# Nanobody substitutions against UPF0235 protein CKO25_01045

The target is UPF0235 protein CKO25_01045 from Chromatiaceae.

Target sequence: MTWSRWRGDALELALHLTARATKDAFIGPAGDAYRVAIKAPPREGQANLSLRRFIAKAFGVPPSRVSLIAGARSRHKRVRIDAPRQFPIPIEPPPRGGSSGDFADTRSH

Starting nanobody sequence: EVQVVESGGGLVQPGGSLRLSCAASGFTFTFSGSQLGWYRQAPGNQHERVAIISTDGSTDYPDSVKGRFTISRDNAKNTGYLQMNSLKSEDTAVYYCATWHFSSSGELFLYWGQGTQVTVSS

The two are predicted to dock like this:
């Protein structure tokens, strides 16, 4: 998935934000980003705050675990979510050691 | 100790169907905060994502299986499913299920099954 990646146990999402929506929602992937609708006006501070709150609620973490790491003044945002506890959209598990081609064996528990 | 076990593999003719199951054992585990995925590996190949279902029920499939395969789960039974229709010889592989979540302290728990063989042959 080109719009999500793991940095350790932190999930990074590339988002395309649409403000002034009728409700907050995940819309769907589009190229290298995931489209998100947010009710707030398109003013930078209000949209960013509303996005962080929406993401925190959707991924089951407090707002302090969600940060806007890029795109403060752009509709193209990048957010980081530390140890998300639920998944409103499909996300692959974080890699552990060798990522590609590896199958975890339960013996390693 | 949580264990994950696949079942439902077998030999099937092209165009046929199979339903795989992924059962989790260890009564302390539930799917309610977890994602469930199906992966496959044919001999000589890297493993390939086949399906993922999120906690909210949204799904993702690669183009190779889209429209033919359907992932689902029953959280009350701690069981996931993969319905495979219109099977092709290219679908021949060992199929693995995986489930994973983060604890309240931020620890990752990731569980893989040992696999079930699916063979599509005339």
């Amino acid at each position: 998935m080109t719009w999500s990646r793991w940095r350790g146990d932190a999930l990074e999402l590339a988002l395309h934000l649409t403000a002034r929506a009728t409700k907050d929602a995940f819309i769907g992937p589009a190229g290298d980003a995931y489209r998100v609708a947010i009710k707030a006006p398109p003013r930078e501070g209000q949209a960013n705050l509303s996005l962080r709150r929406f993401i925190a609620k959707a991924f089951g973490v407090p707002p302090s675990r969600v940060s806007l790491i890029a795109g403060a003044r752009s509709r193209h945002k990048r957010v980081r979510i530390d140890a998300p506890r639920q998944f409103p959209i499909p996300i692959e598990p974080p890699p552990r050691g060798g990522s590609s081609g590896d199958f975890a064996d339960t013996r390693s528990h | 100790e949580v264990q994950v076990v696949e079942s439902g593999g077998g030999l099937v003719q092209p165009g046929g169907s199979l339903r795989l199951s992924c059962a989790a054992s260890g009564f302390t585990f539930t799917f309610s905060g977890s994602q469930l995925g199906w992966y496959r590996q044919a001999p000589g190949n890297q493993h390939e994502r086949v399906a993922i279902i999120s906690t909210d029920g949204s799904t993702d499939y690669p183009d190779s299986v889209k429209g033919r395969f359907t992932i689902s789960r029953d959280n009350a039974k701690n069981t996931g499913y993969l319905q495979m229709n219109s099977l092709k010889s290219e679908d021949t592989a060992v199929y693995y299920c995986a489930t994973w979540h983060f604890s309240s302290s931020g620890e990752l728990f990731l569980y893989w099954g040992q696999g079930t063989q699916v063979t599509v042959s005339s």

Every structure and binding outcome described here comes from computational prediction, and none has been measured.

1. From what the model says, I52M+W100I+S104W likely diminishes binding greatly. In the starting binder, Trp100 of CDR3 lies against target Trp6, Phe87 and the stretch from Ile91 to Pro94. Ile52 of CDR2 rests on target Pro90 and Glu92, while binder Ser104 only grazes the surface. The mutant cannot be placed reliably on the target. Losing the broad indole ring is a plausible cause, though the substitutions are not separated. The start remains the running best.

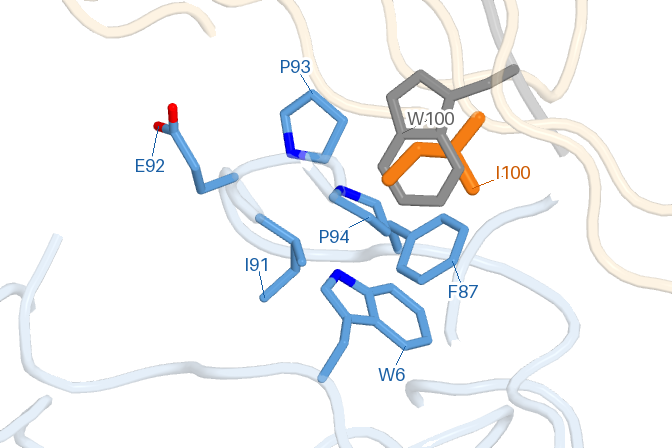
W100I, with the old side chain in gray, the new one in orange, and target Trp6, Phe87 and Ile91 to Pro94 in blue. In every panel, a dashed line is a polar contact in that particular model; the text counts only contacts that most of the models share.

2. What W100Y does to predicted binding is weaken it sharply. This change alone leaves the model without a trustworthy binding mode, so it is dropped. Tyrosine is still aromatic, but its ring is smaller and ends in a hydroxyl, which suggests that this largely nonpolar patch prefers the size and shape of tryptophan.

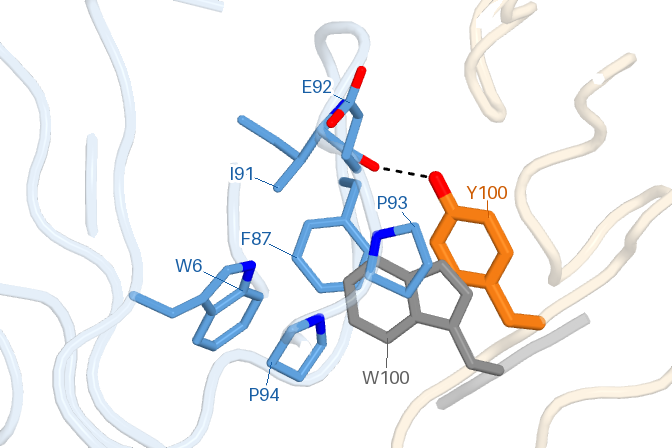
W100Y beside target Trp6, Phe87 and Ile91 to Pro94.

3. Once D60R+L108V is introduced, the binder is predicted to hold the target far more loosely. Asp60 of CDR2 normally meets target Met1 and Pro90, and Leu108 of CDR3 meets target Pro94 and Arg96. One substitution reverses a charge and the other shortens a hydrophobic side chain. No dependable complex emerges to show which matters more, and neither is kept.

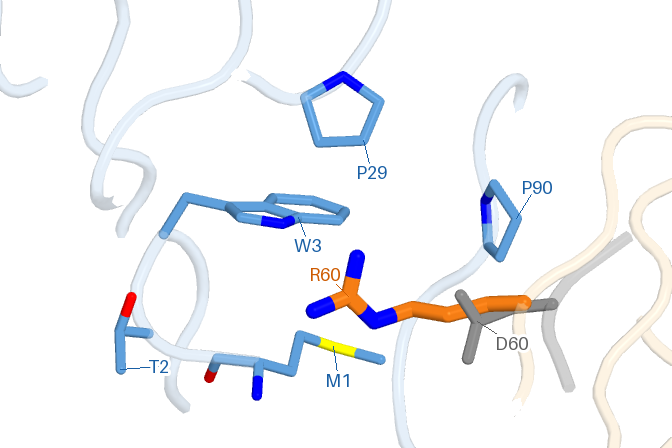
D60R with target Met1, Thr2, Trp3, Pro29 and Pro90.

4. Under G106D, the interface is expected to become stronger. Gly106 of CDR3 hardly reaches the target, whereas aspartate forms salt bridges with target Arg65 and Arg85 and sits against Ala83. The backbone at binder Ser103 and Ser104 also gains hydrogen bonds to target Arg85. A carboxylate suits this basic patch and probably anchors the loop there. This mutant becomes the running best.

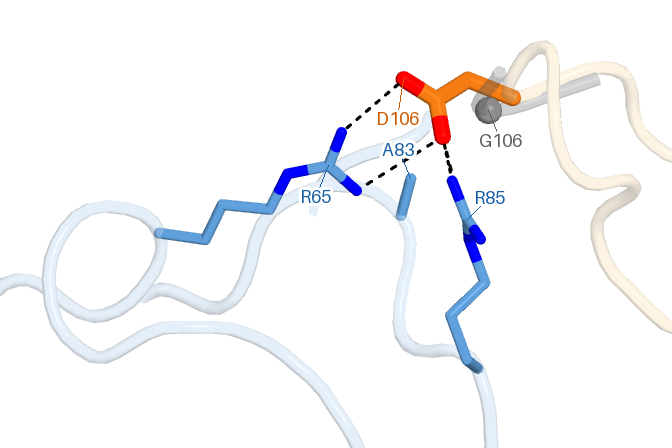
G106D with target Arg65, Ala83 and Arg85.

5. According to the model, Q35A+S103T+E107R likely enhances binding. In CDR1, Ala35 keeps the contact with target Phe87 but gives up glutamine's packing and hydrogen bond at target Ile91. In CDR3, Thr103 loses the backbone hydrogen bond to target Arg85, and position 107 has no lasting partner before or after. Binder Trp100 also covers less of the target. These losses do not explain the gain, but all three substitutions are carried forward.

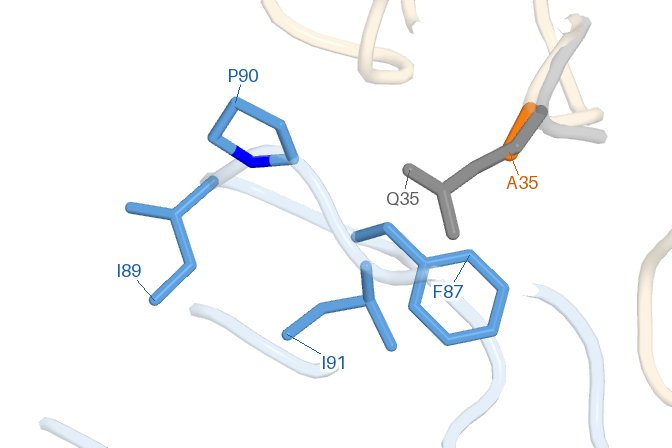
Q35A near target Phe87, Ile89, Pro90 and Ile91.

6. The computed effect of D106G+R107K+L108P+F109L is to weaken binding. Returning binder position 106 to glycine removes the salt bridge to target Arg65, and proline at 108 only skims the surface where leucine lay against target Pro94 and Arg96. Binder positions 107 and 109 make no steady contact either way. The lost charge pair and the lost packing could both contribute, and the running best stands.

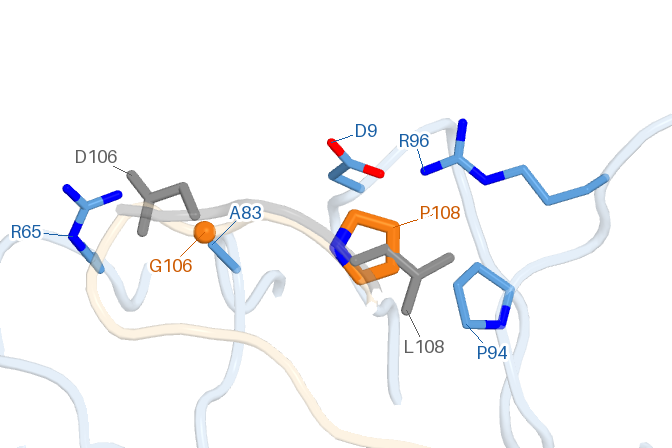
L108P and D106G with target Asp9, Arg65, Ala83, Pro94 and Arg96.

7. With T55N+W100Y+L110D in place, the modelled binder holds the target much more loosely. Asn55 in CDR2 preserves the hydrogen bonds to the backbone of target Phe87. Binder Tyr100 keeps tryptophan's current packing partners and adds a hydrogen bond to the target's Ile91 backbone. In CDR3, however, Asp110 scarcely meets target Pro93, on which leucine rested. A carboxylate beside that nonpolar ring may be costly, though its share is not isolated. The set is discarded.

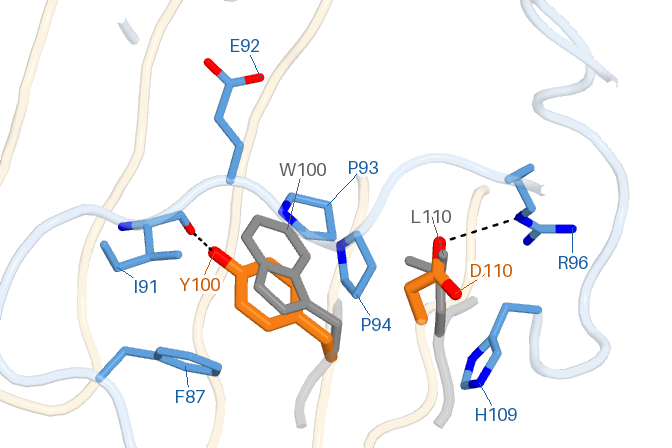
W100Y and L110D with target Phe87, Ile91 to Pro94 and Arg96.

8. Under F102W+R107H+L108E+F109S, the interface is predicted to become far weaker. In the running best, Phe102 of CDR3 fits among target Trp6, Asp9, Ala83, Pro84 and Pro94, and binder Leu108 also leans on Pro94. The mutant enlarges the first side chain and puts a charge on the second. Crowding or poorer hydrophobic packing is conceivable, but there is no reliable placement to inspect. Nothing is retained.

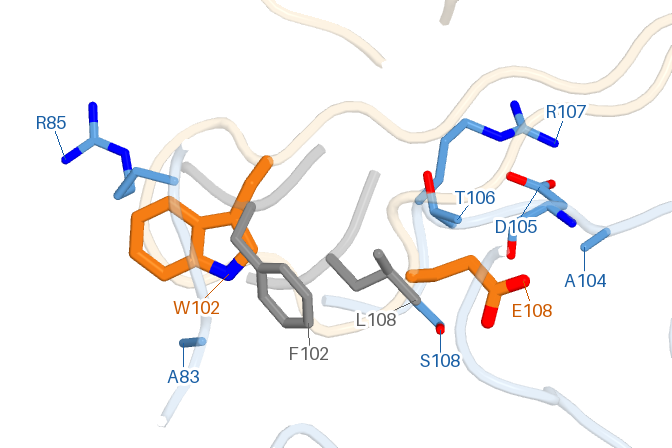
F102W and L108E, laid onto the earlier design's pose, with target Ala83, Arg85 and Ala104 to Ser108.

9. From what the model says, L108Q likely diminishes binding. Glutamine still reaches target Pro94 but no longer lies along Arg96. Farther away, binder Arg49 leaves target Met1, and binder Ser54 trades a hydrogen bond to target Phe87 for contact with Pro88. As a lone substitution, this suggests that a polar amide suits the surface around the target's Pro94 less well than leucine, which stays.

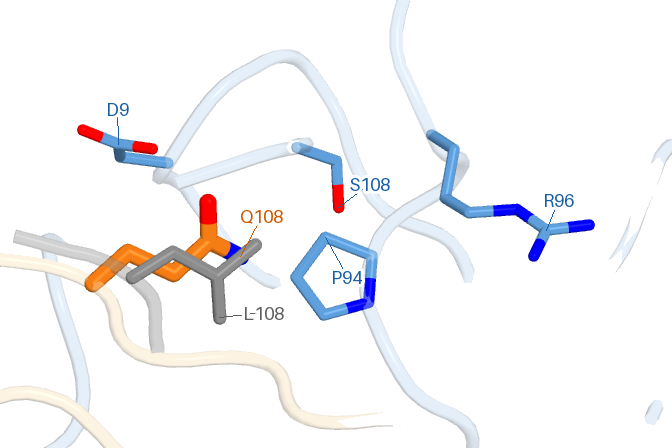
L108Q with target Asp9, Pro94, Arg96 and Ser108.

10. What S58I+L110V does to predicted binding is strengthen it. Ile58 in CDR2 gives up serine's hydrogen bond to the backbone of target Pro88 but stays on Pro90, and the shorter Val110 still covers target Pro93. Binder Phe102, Leu108 and Trp112 pick up contacts with target Phe87, Trp6 and Arg96, respectively. Branched nonpolar side chains plausibly complement the proline rings, although neither substitution can take the credit alone. Both join the running best.

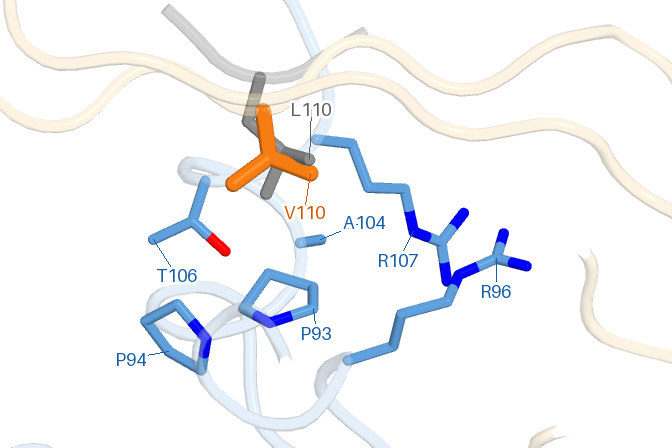
L110V with target Pro93, Pro94, Arg96, Ala104, Thr106 and Arg107.

11. Once W100Y+R107V is made, the binder is expected to bind more loosely. Tyr100 retains tryptophan's contacts and even adds packing against target Trp6 and Ile91. Meanwhile binder Ala35 leaves target Phe87, binder Leu108 leaves target Trp6, and Val107 lacks arginine's faint approach to target Asp9. The contacts give no clear cause, but the result agrees with the earlier preference for tryptophan. The running best is unchanged.

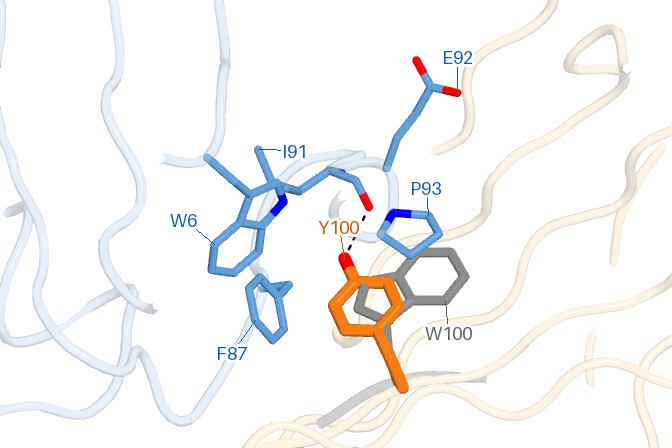
W100Y with target Trp6, Phe87, Ile91, Glu92 and Pro93.

12. Under W100R, the computed interface becomes weaker. Arginine keeps the packing on target Phe87 and Pro93 and the hydrogen bond to the Ile91 backbone. Despite its charge, it forms no salt bridge with target Glu92, which loses both its packing against position 100 and its hydrogen bond from framework Tyr39. A flexible, charged chain seems a poorer fit than the flat indole, so Trp100 stays.

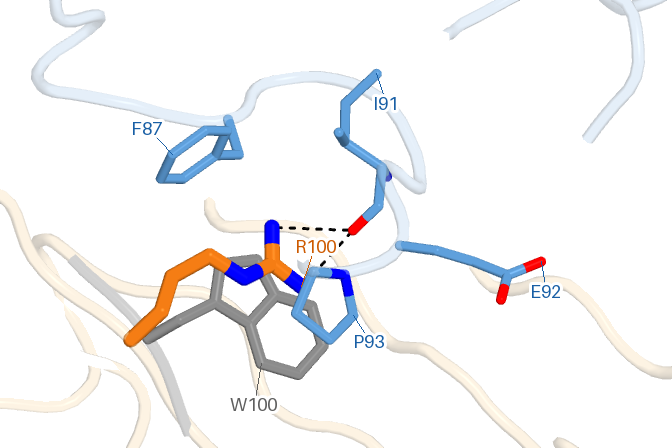
W100R with target Phe87, Ile91, Glu92 and Pro93.

13. The model indicates that I52E+D60F+D106Y+R107P likely diminishes binding severely. Binder Tyr106 still touches target Ala83 but cannot form the salt bridges to Arg65 and Arg85. Binder Glu52 gains a hydrogen bond to the target's Ile91 backbone, yet puts an acid where isoleucine met target Glu92, whose bond to binder Tyr39 disappears. Phe60 and Pro107 find new contacts with target Trp3 and Arg107, respectively. Poorer charge matching may outweigh that packing, and the mutant is set aside.

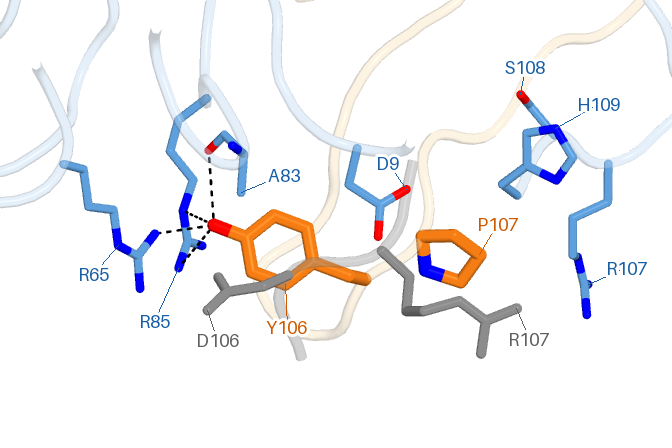
D106Y and R107P with target Asp9, Arg65, Ala83, Arg85 and Arg107.

14. The predicted effect of T55L+H101L is to weaken binding greatly. Binder Leu55 keeps the main-chain pairing with target Phe87, but it has no hydroxyl for threonine's additional hydrogen bond, and its packing shifts to target Gln86. Neighbouring binder Asp56 loses target Pro88. Position 101 of CDR3 only brushes target Phe87 in either form, so position 55 is the likelier, though unproven, cause. Neither change is kept.

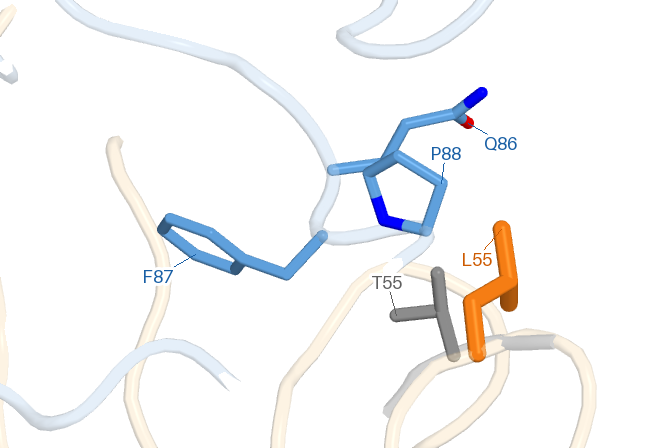
T55L with target Gln86, Phe87 and Pro88.

15. With G57D+H101W+F102T+F109R in place, the binder is predicted to grip the target more tightly. Thr102 sheds most of phenylalanine's packing, keeps target Ala83 and gains a hydrogen bond to the backbone of target Pro84. The backbone of binder Leu108 now bonds to target Asp9. Binder Asp57 and Arg109 have no steady partners, the latter giving up target His109, and Trp101 remains marginal. CDR3 may be settling into a better polar fit, but no single substitution can be credited. This mutant becomes the running best.

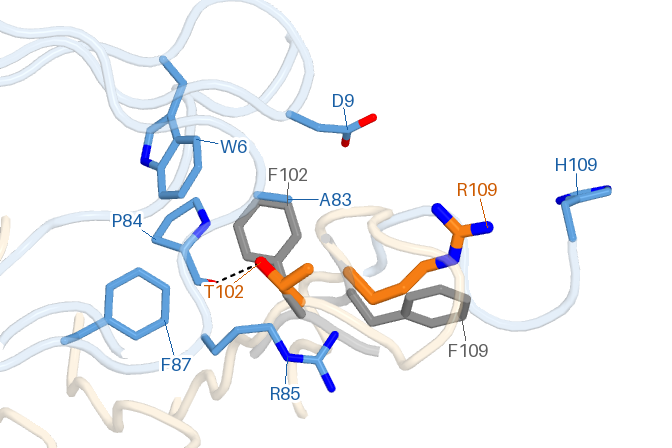
F102T and F109R with target Trp6, Asp9, Ala83, Pro84, Arg85, Phe87 and His109.

16. Under D56P+I58D+D60N+S104H, the interface is expected to become weaker. In CDR2, Pro56 loses target Pro88 and Asp58 draws away from target Pro90, while binder Asn60 and His104 behave much like their predecessors. Binder Ser54 and Thr55 also lose hydrogen bonds to the target backbone. A rigid proline and a charge in place of isoleucine may together unseat this loop. The set is not kept.

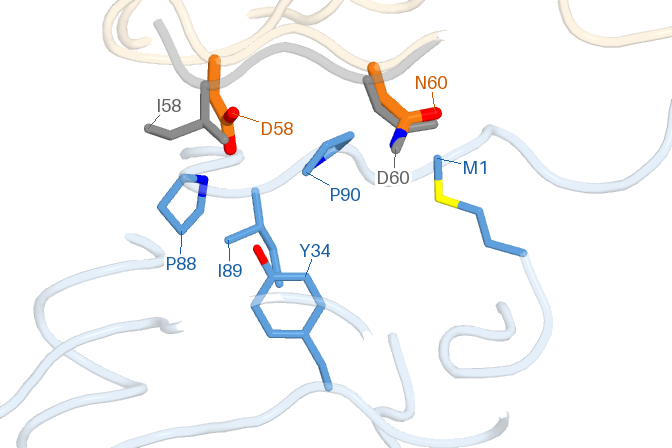
D60N and I58D with target Met1, Tyr34, Pro88, Ile89 and Pro90.

The best design overall is mutant 15, which is predicted to bind far better than the start and has a confidently modelled interface. It carries Q35A+G57D+S58I+H101W+F102T+S103T+G106D+E107R+F109R+L110V.

Final sequence: EVQVVESGGGLVQPGGSLRLSCAASGFTFTFSGSALGWYRQAPGNQHERVAIISTDDITDYPDSVKGRFTISRDNAKNTGYLQMNSLKSEDTAVYYCATWWTTSSDRLRVYWGQGTQVTVSS

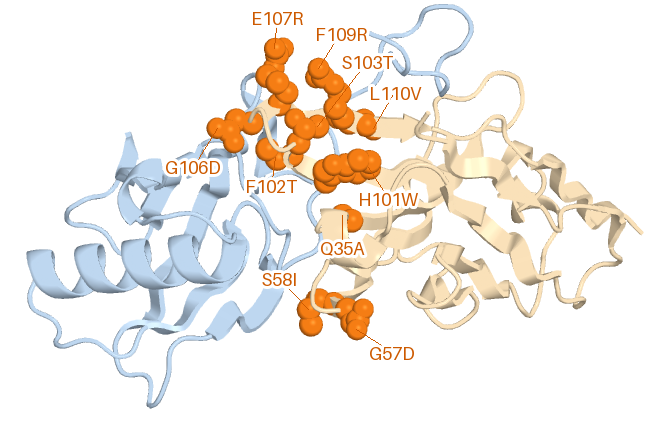
The whole final complex, with the target in pale blue, the binder in pale orange and the side chains that differ from the start as orange spheres.

The predictions favor a binder that covers the target's proline-rich loop from Ala83 to Pro94, hydrogen-bonds to its backbone and matches the nearby charges. The clearest preferences, each backed by a single substitution, are tryptophan at binder position 100 over target Phe87, Glu92 and Pro93, aspartate at 106 against target Arg65 and Arg85, and leucine at 108 on target Pro94.

Evidence from combined changes also favors branched nonpolar side chains at binder positions 58 and 110, on target Pro90 and Pro93, and threonines at 55 and 102, whose hydroxyls reach the target backbone. In the final model, binder Arg107 pairs with target Asp9, and binder Tyr39, Arg49 and Ile52 surround target Glu92, though none of these is tested alone.

The predictions argue against tyrosine or arginine at binder position 100, a polar residue at 108 and removal of the acid at 106. More tentatively, they disfavor acids at 52, 58 and 110, and CDR2 changes that sacrifice the hydroxyl of Thr55.